# Designing a nanobody against trigger factor

Our target is the FKBP-type PPIase domain of trigger factor from Chlorobaculum parvum.

Target sequence: GDTLIGDVTKLDADGNAVENGKNENHHFNLEYLPADNPFRMALEGRKAGDSVEVNVEPKEEGGEAIRYRVDVKEVKRLELP

Starting nanobody, numbered sequentially along the chain: QLQLVESGGGLVQAGGSLRLSCTASGSTDYMGWFRQGPGKEREFVAVIYGFIETTYYVDSVKGRFTISRDNAKNTLYLQMNSLKSEDTAVYYCAAVTSPAPSRYYWGKGTRVTVSS

Backbone model:
Amino acid sequence: GDTLIGDVTKLDADGNAVENGKNENHHFNLEYLPADNPFRMALEGRKAGDSVEVNVEPKEEGGEAIRYRVDVKEVKRLELP
Amino acid sequence: QLQLVESGGGLVQAGGSLRLSCTASGSTDYMGWFRQGPGKEREFVAVIYGFIETTYYVDSVKGRFTISRDNAKNTLYLQMNSLKSEDTAVYYCAAVTSPAPSRYYWGKGTRVTVSS
Repeated sequence: GDTLIGDVTKLDADGNAVENGKNENHHFNLEYLPADNPFRMALEGRKAGDSVEVNVEPKEEGGEAIRYRVDVKEVKRLELP
Repeated sequence: QLQLVESGGGLVQAGGSLRLSCTASGSTDYMGWFRQGPGKEREFVAVIYGFIETTYYVDSVKGRFTISRDNAKNTLYLQMNSLKSEDTAVYYCAAVTSPAPSRYYWGKGTRVTVSS
């Protein structure tokens, strides 16, 4: 499966980056994400230069969804030994 | 250069439990477990993505294995319950770090033997 590399930013309700909410050059191995995972669904088929928002629903009733923006920088395959 | 050290392997009867640990020498984007059974290729077991707080498991271990991470100790865990003989393998800790070069870093492995 492909590895996607992008900058991930957690967003507040107004769409602004939260404090300490950015992880630059985050690696996503799309093969190692559940088929129904919000990141896999949003990132499959994307390419460098794309920017997408991903909403992650809370696991517990009453929790808030977490909004992310992923700025895609690279898509490549990492080798296994 | 990131270093990964596994521990917790051993001999256990089928139906038993074991907890594996892997200590990393630095920060990682995601960490996971792979395993290599006798005469088999190394295969994926489980991964945890710390920043996006997501886990994923190979189907054969879902509901039996739990991956977790203690960020304060830079330590990855694999709780293995309801073990089967097919789980016999050397278990390897793996990690991917940012920035480049993007590659897997591997521990030396810890052996798990499940007796029937």

Every structure and binding outcome here is a computer prediction, not a measurement.

## Around the target's H26 and H27

We begin with Y49V. The binder's Y49 rests against target H26 and L33 and hydrogen-bonds to the backbone of target N29. Versus the starting sequence, our first working design, the variant is predicted to be a far weaker binder. It has no reliable modelled placement on the target. Valine presumably cannot fill the ring's space, and it has no hydroxyl to offer, so we keep tyrosine.

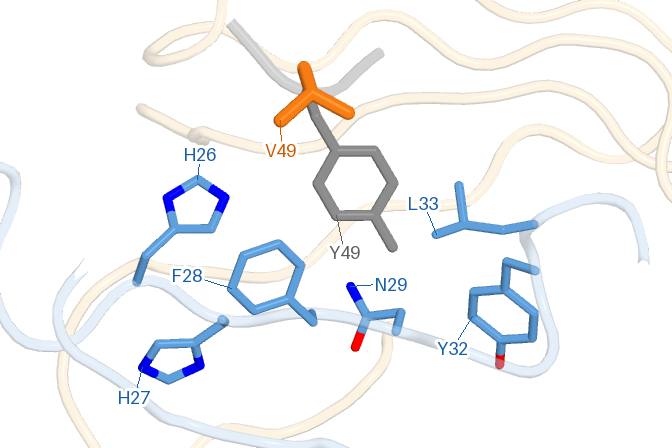
Y49V near target H26, N29 and L33, with the old side chain gray, the new one orange and target residues blue. Here and below, any dashes link polar atoms that lie close in one sampled model; some don't hold up in repeat predictions, and the text doesn't count them.

Next comes Y30T, replacing a binder ring that lies against target H27. The change helps predicted binding and gives us a new working design. Threonine only grazes target H26 and H27, while the binder's D29 moves its hydrogen bond from H27 to H26. Perhaps a smaller residue lets the loop settle more comfortably against this strand.

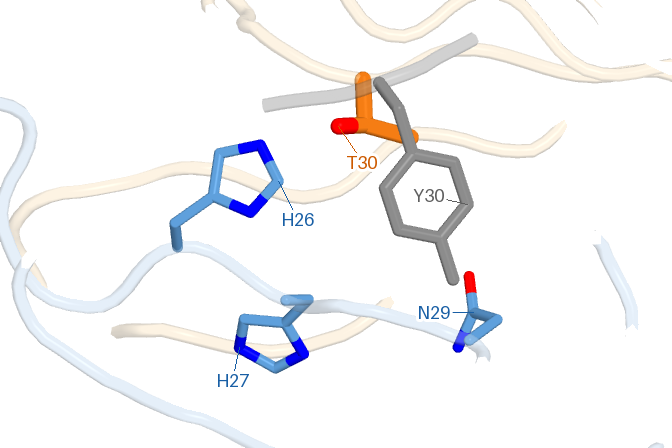
Y30T beside target H26, H27 and N29.

Now take T97S, at a binder position with no lasting hold on the target. Modelled binding improves, and we carry the serine forward. It makes no lasting contact either, and the binder's S98 and S102 actually lose interactions with target E24 and H27, respectively. The contacts do not explain this gain.

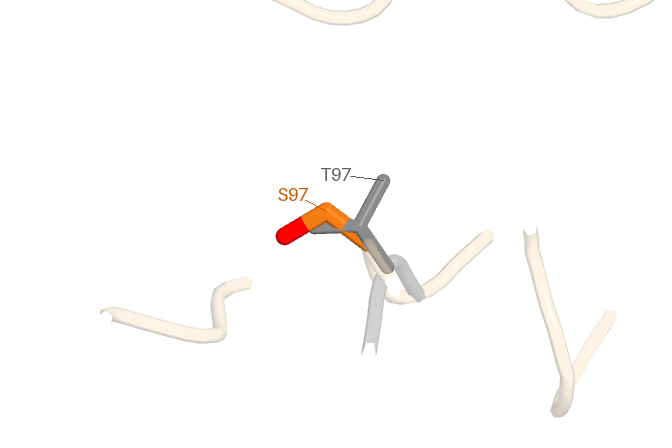
T97S, with no target residue close enough to draw.

## The target's N23 loop and its surroundings

Consider D29N+E53D+P99S+A100D. On the binder, D29 hydrogen-bonds to target H26, A100 brushes target N25, and E53 and P99 have no regular partners. Set against the working design, its predicted binding is judged equivalent, so we adopt none of these substitutions. The binder's N29 now bonds to target N23 and the N25 backbone, and the backbone of its D53 bonds to target K59. New hydrogen bonds need not bring a net gain, though opposing effects could also be cancelling here.

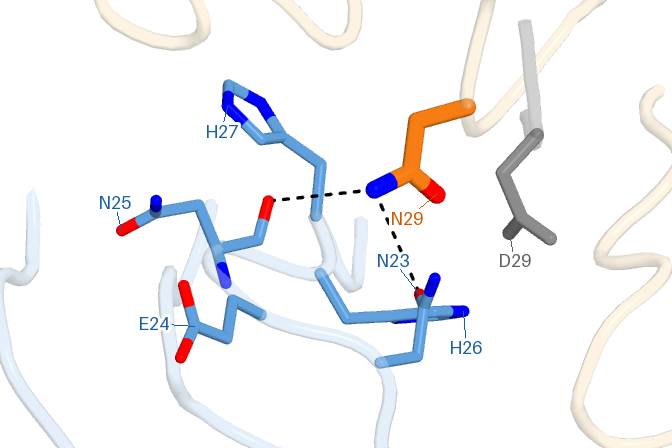
D29N from the combined design, with target N23 through H27.

What about D29N alone, again replacing the aspartate that bonds to target H26? Basically, predicted binding goes nowhere, and aspartate stays. The asparagine bonds to target N23 and the backbone of E24 and N25, and the binder's T30 gains a bond to the target's H27 backbone. Polar groups give up water to make such bonds, which may be why the trade comes out even.

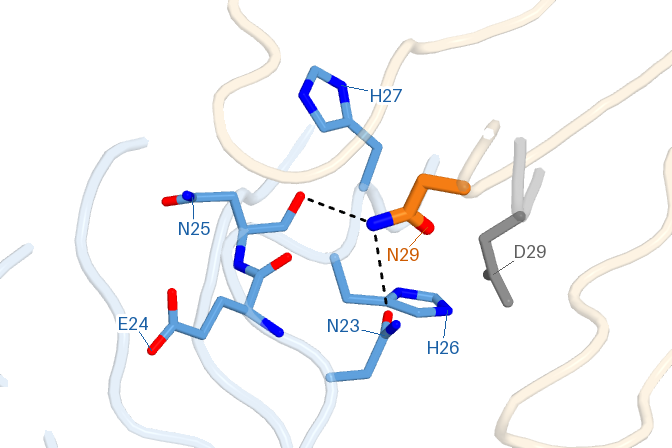
D29N alone, with target N23 through H27.

Our next design is T30G+Y49N+F51N+S98R. The binder's T30 and S98 touch the target only lightly. Its Y49 sits against target H26 and L33 and bonds to the nearby backbone, while its F51 covers target V8, K10, G21, K22 and N23. This variant is predicted to bind far worse, and we discard it. No dependable bound arrangement emerges. Losing both aromatic rings is a plausible cause, given Y49V, but we cannot pin the result on any one substitution.

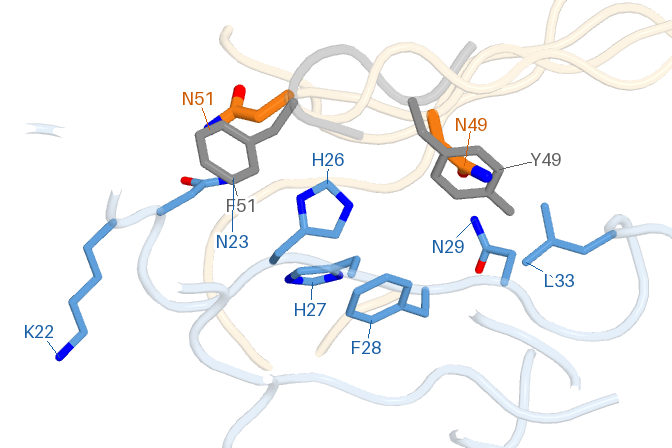
F51N and Y49N near target K22, N23, H26, N29 and L33.

Then we have D29N+G50E+E53D+S98R. Going in, the binder's D29 bonds to target H26, S98 skims target E24, and G50 and E53 make no consistent contact. Versus the working design, this is predicted to be the stronger binder, and all four substitutions go forward.

The binder's N29 and T30 form the bonds we saw with D29N alone, R98 just reaches target N23, and E50 and D53 find no steady partner. Since D29N was neutral by itself, the gain probably involves the other substitutions or their combination. The contacts do not tell us how.

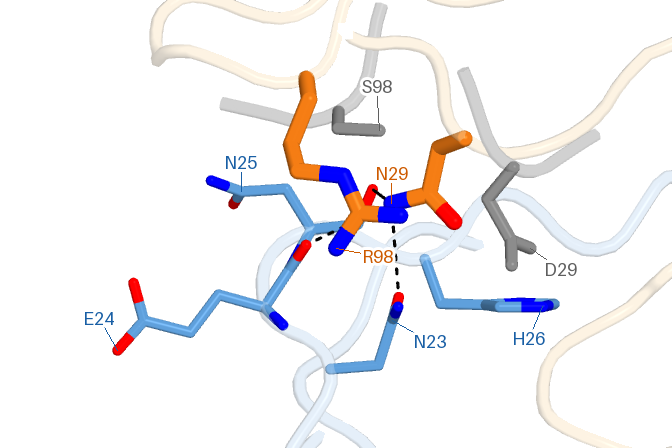
D29N and S98R beside target N23 through H26.

## The target's Y32 loop

Let's cross the interface to Y56M. The binder's Y56 lies along target Y32, L33 and P34. The change hurts computed binding, so tyrosine stays. Methionine reaches those same residues, although elsewhere the binder's N29 loses its bond to target N23. A flat, rigid ring probably suits this largely nonpolar surface better than a flexible chain does. Having the same neighbors does not guarantee the same fit.

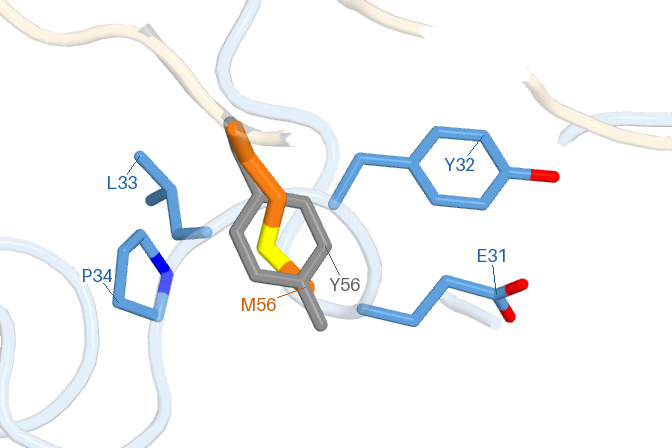
Y56M against target Y32, L33 and P34.

## The target's G21 to H27 stretch

With N29S, we replace the binder asparagine that leans on target H26 and bonds to N23 and the backbone of E24 and N25. Predicted binding deteriorates, and we keep asparagine. Serine makes only glancing contact with target N23. It seems too short to reach the partners available to asparagine or aspartate, and new bonds from the binder's S102 apparently do not compensate.

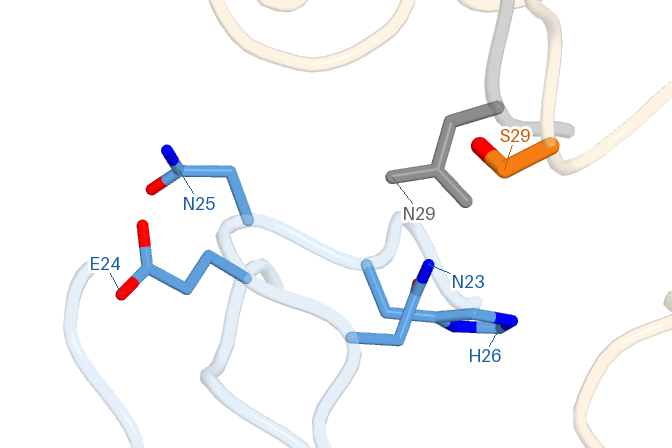
N29S beside target N23 through H26.

S102T adds a methyl group to a binder residue resting on target H27. Compared with the working design, its modelled binding is judged about equal, so serine remains. T102 leaves H27 and bonds through its backbone to target K76, while the binder's P101 picks up target N25 and H27. The loop appears to exchange one set of contacts for another of similar worth.

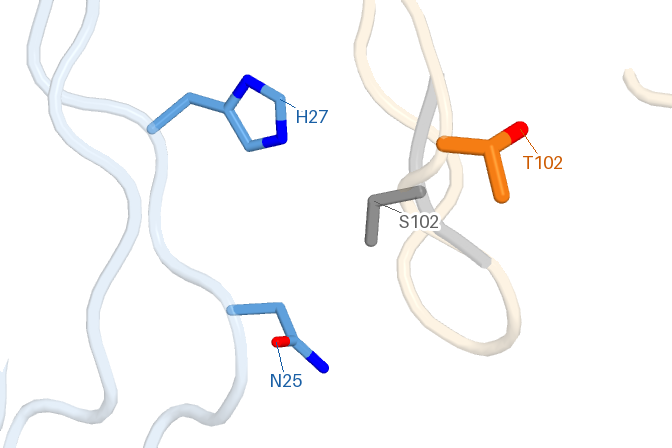
S102T near target N25 and H27.

Now for F51Q. Recall that the binder's F51 spans target V8, K10 and G21 through N23. This substitution pushes predicted binding sharply downward, and we retain phenylalanine. Glutamine touches target N23 and hydrogen-bonds to H26, but abandons the rest of the patch. The likely lesson is that valine, the carbon stems of lysines and the loop backbone together offer a surface that a ring covers better than a polar amide can.

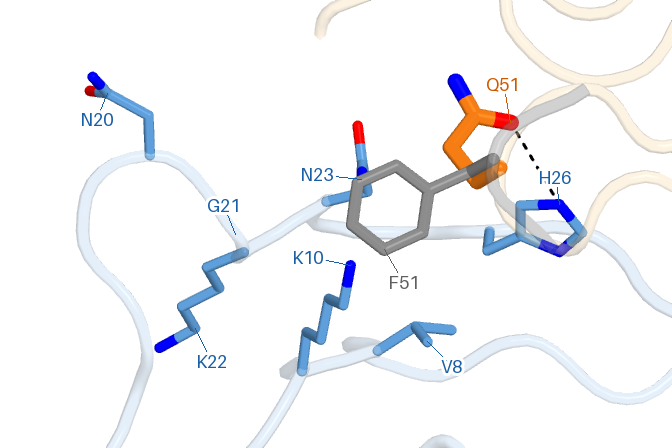
F51Q among target V8, K10, G21, K22, N23 and H26.

N29D restores the binder's original aspartate, where asparagine engages target N23 through H26. The variant is expected to bind about as well, and the working design stands. Aspartate keeps the bond to target N23 without the backbone bonds, and the binder's R98 gains a bond to N23 too. The swap is thus neutral in both directions, suggesting that size and shape matter more here than charge.

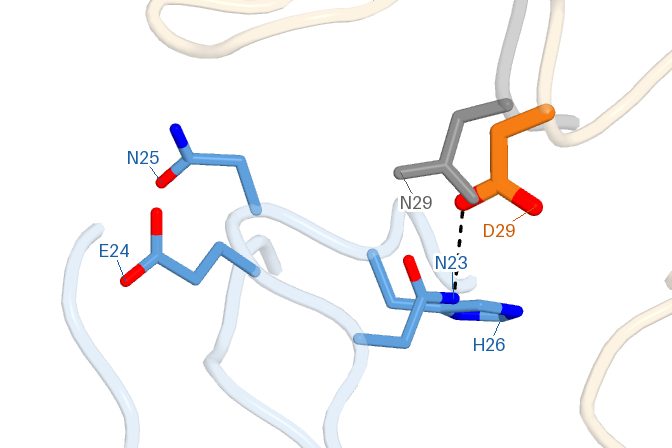
N29D beside target N23 through H26.

Here is A100D by itself, at a binder alanine that scarcely meets target N25. Versus the working design, it is predicted to be a slightly stronger binder, and we adopt it. The aspartate has no stable target contact. Elsewhere, the binder's Y49 gains a bond to target N29, R98 bonds to target N23, and P101 settles against target N25. Any benefit is probably indirect, and may depend on context, since the earlier combination containing A100D was neutral.

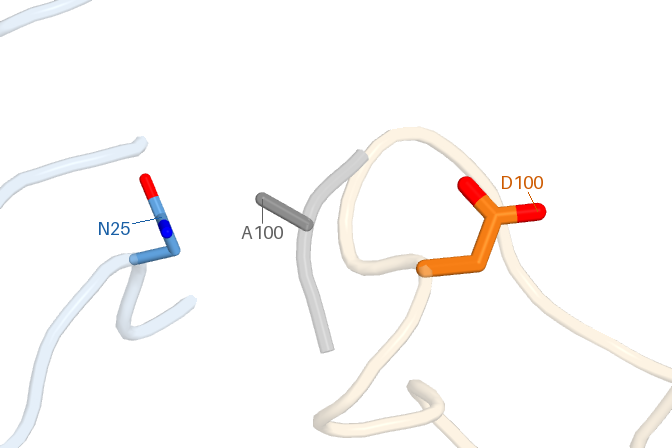
A100D near target N25.

## The target's H27 strand and the loop beyond

We turn to T30L, where the binder's threonine hydrogen-bonds to the backbone of target H27. The change hurts modelled binding, so we keep threonine. Leucine presses against H27, but its side chain cannot hydrogen-bond, and the binder's N29 and Y49 also lose bonds to the target. With both leucine and tyrosine trailing threonine, we can infer that bulk fits poorly here.

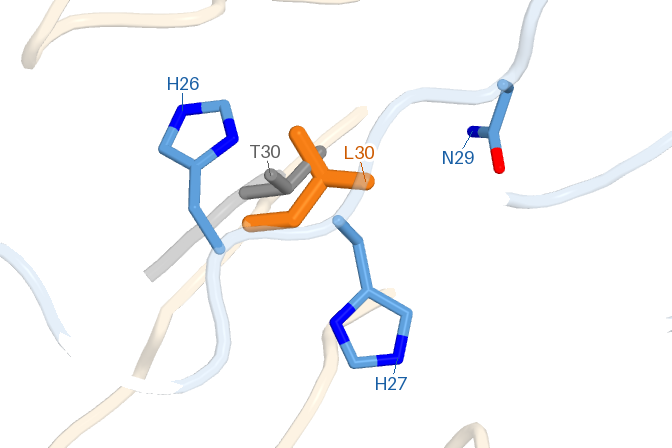
T30L beside target H26, H27 and N29.

Now consider N29Q+E50L+P99S+Y104F. The binder's N29 bonds to target N23, and its E50 and P99 lack steady partners. Its Y104 lies against target H27 and L78 and bonds to the target's own N29. Predicted binding declines, and we leave the set behind. Q29 bonds instead to the backbone of target N25 and H27, while L50, S99 and F104 make no sustained contact. Removing the tyrosine hydroxyl may release that ring from the target, but this design does not isolate the effect.

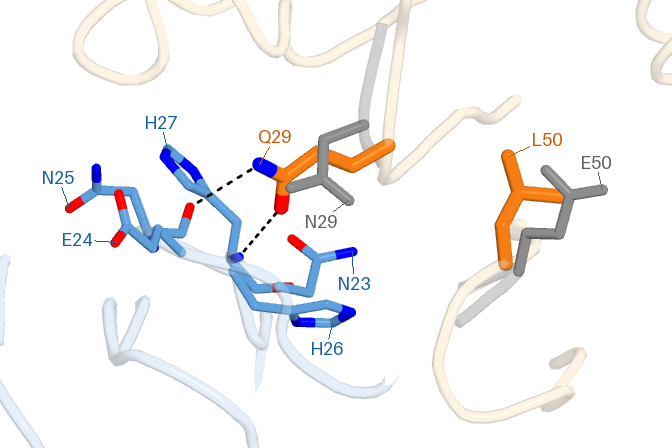
N29Q and E50L, with target N23 through H27.

T54S removes a methyl group from a binder residue in faint contact with target L33 and N37. Weighed against the working design, its predicted binding is judged worse, and threonine stays. Serine brushes the same residues, so the contacts offer no explanation. Threonine's branched side chain may help hold the local shape.

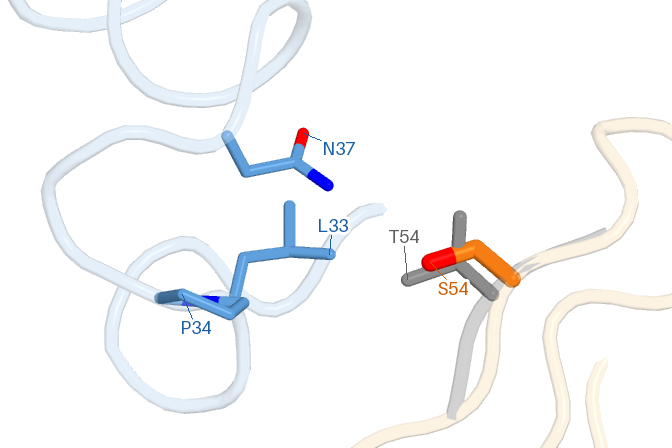
T54S near target L33, P34 and N37.

## The whole interface

Our best design overall carries D29N+Y30T+G50E+E53D+T97S+S98R+A100D. It is predicted to bind far better than the start, and its interface is modelled with confidence.

Its sequence: QLQLVESGGGLVQAGGSLRLSCTASGSTNTMGWFRQGPGKEREFVAVIYEFIDTTYYVDSVKGRFTISRDNAKNTLYLQMNSLKSEDTAVYYCAAVSRPDPSRYYWGKGTRVTVSS

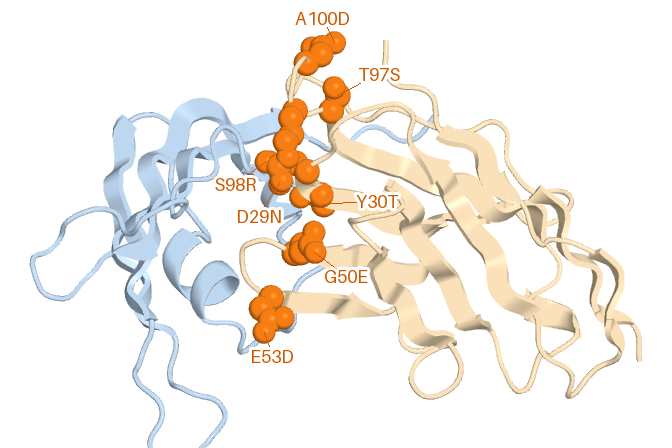
The whole final complex, with the target pale blue, the binder pale orange and side chains that differ from the start as orange spheres.

So what does this target want from a binder? Above all, the predictions favor keeping the binder's aromatic anchors: Y49 against target H26 and L33, with hydrogen bonds around target N29; F51 over target V8, K10 and G21 through N23; and Y56 along target Y32 through P34. The binder's Y104 looks worth keeping too, on less direct evidence. Its F34, F44, I52 and W106 supply further nonpolar contact, though no design tests them.

Beside the target's N23 to H27 stretch, the predictions favor compact polar residues on the binder: asparagine or aspartate at 29, threonine at 30, and either serine or threonine at 102. They also prefer binder T54, S97 and, slightly, D100, despite little or no direct contact. The binder's E50, D53 and R98 are supported only as a group, although in the final model D53 forms a salt bridge with target K59 and R98 bonds to target N23.

The predictions argue against trading the anchoring rings for smaller or more flexible side chains, shortening binder position 29 to serine, or putting bulk at 30. They also caution us against treating extra hydrogen bonds as proof of a better design.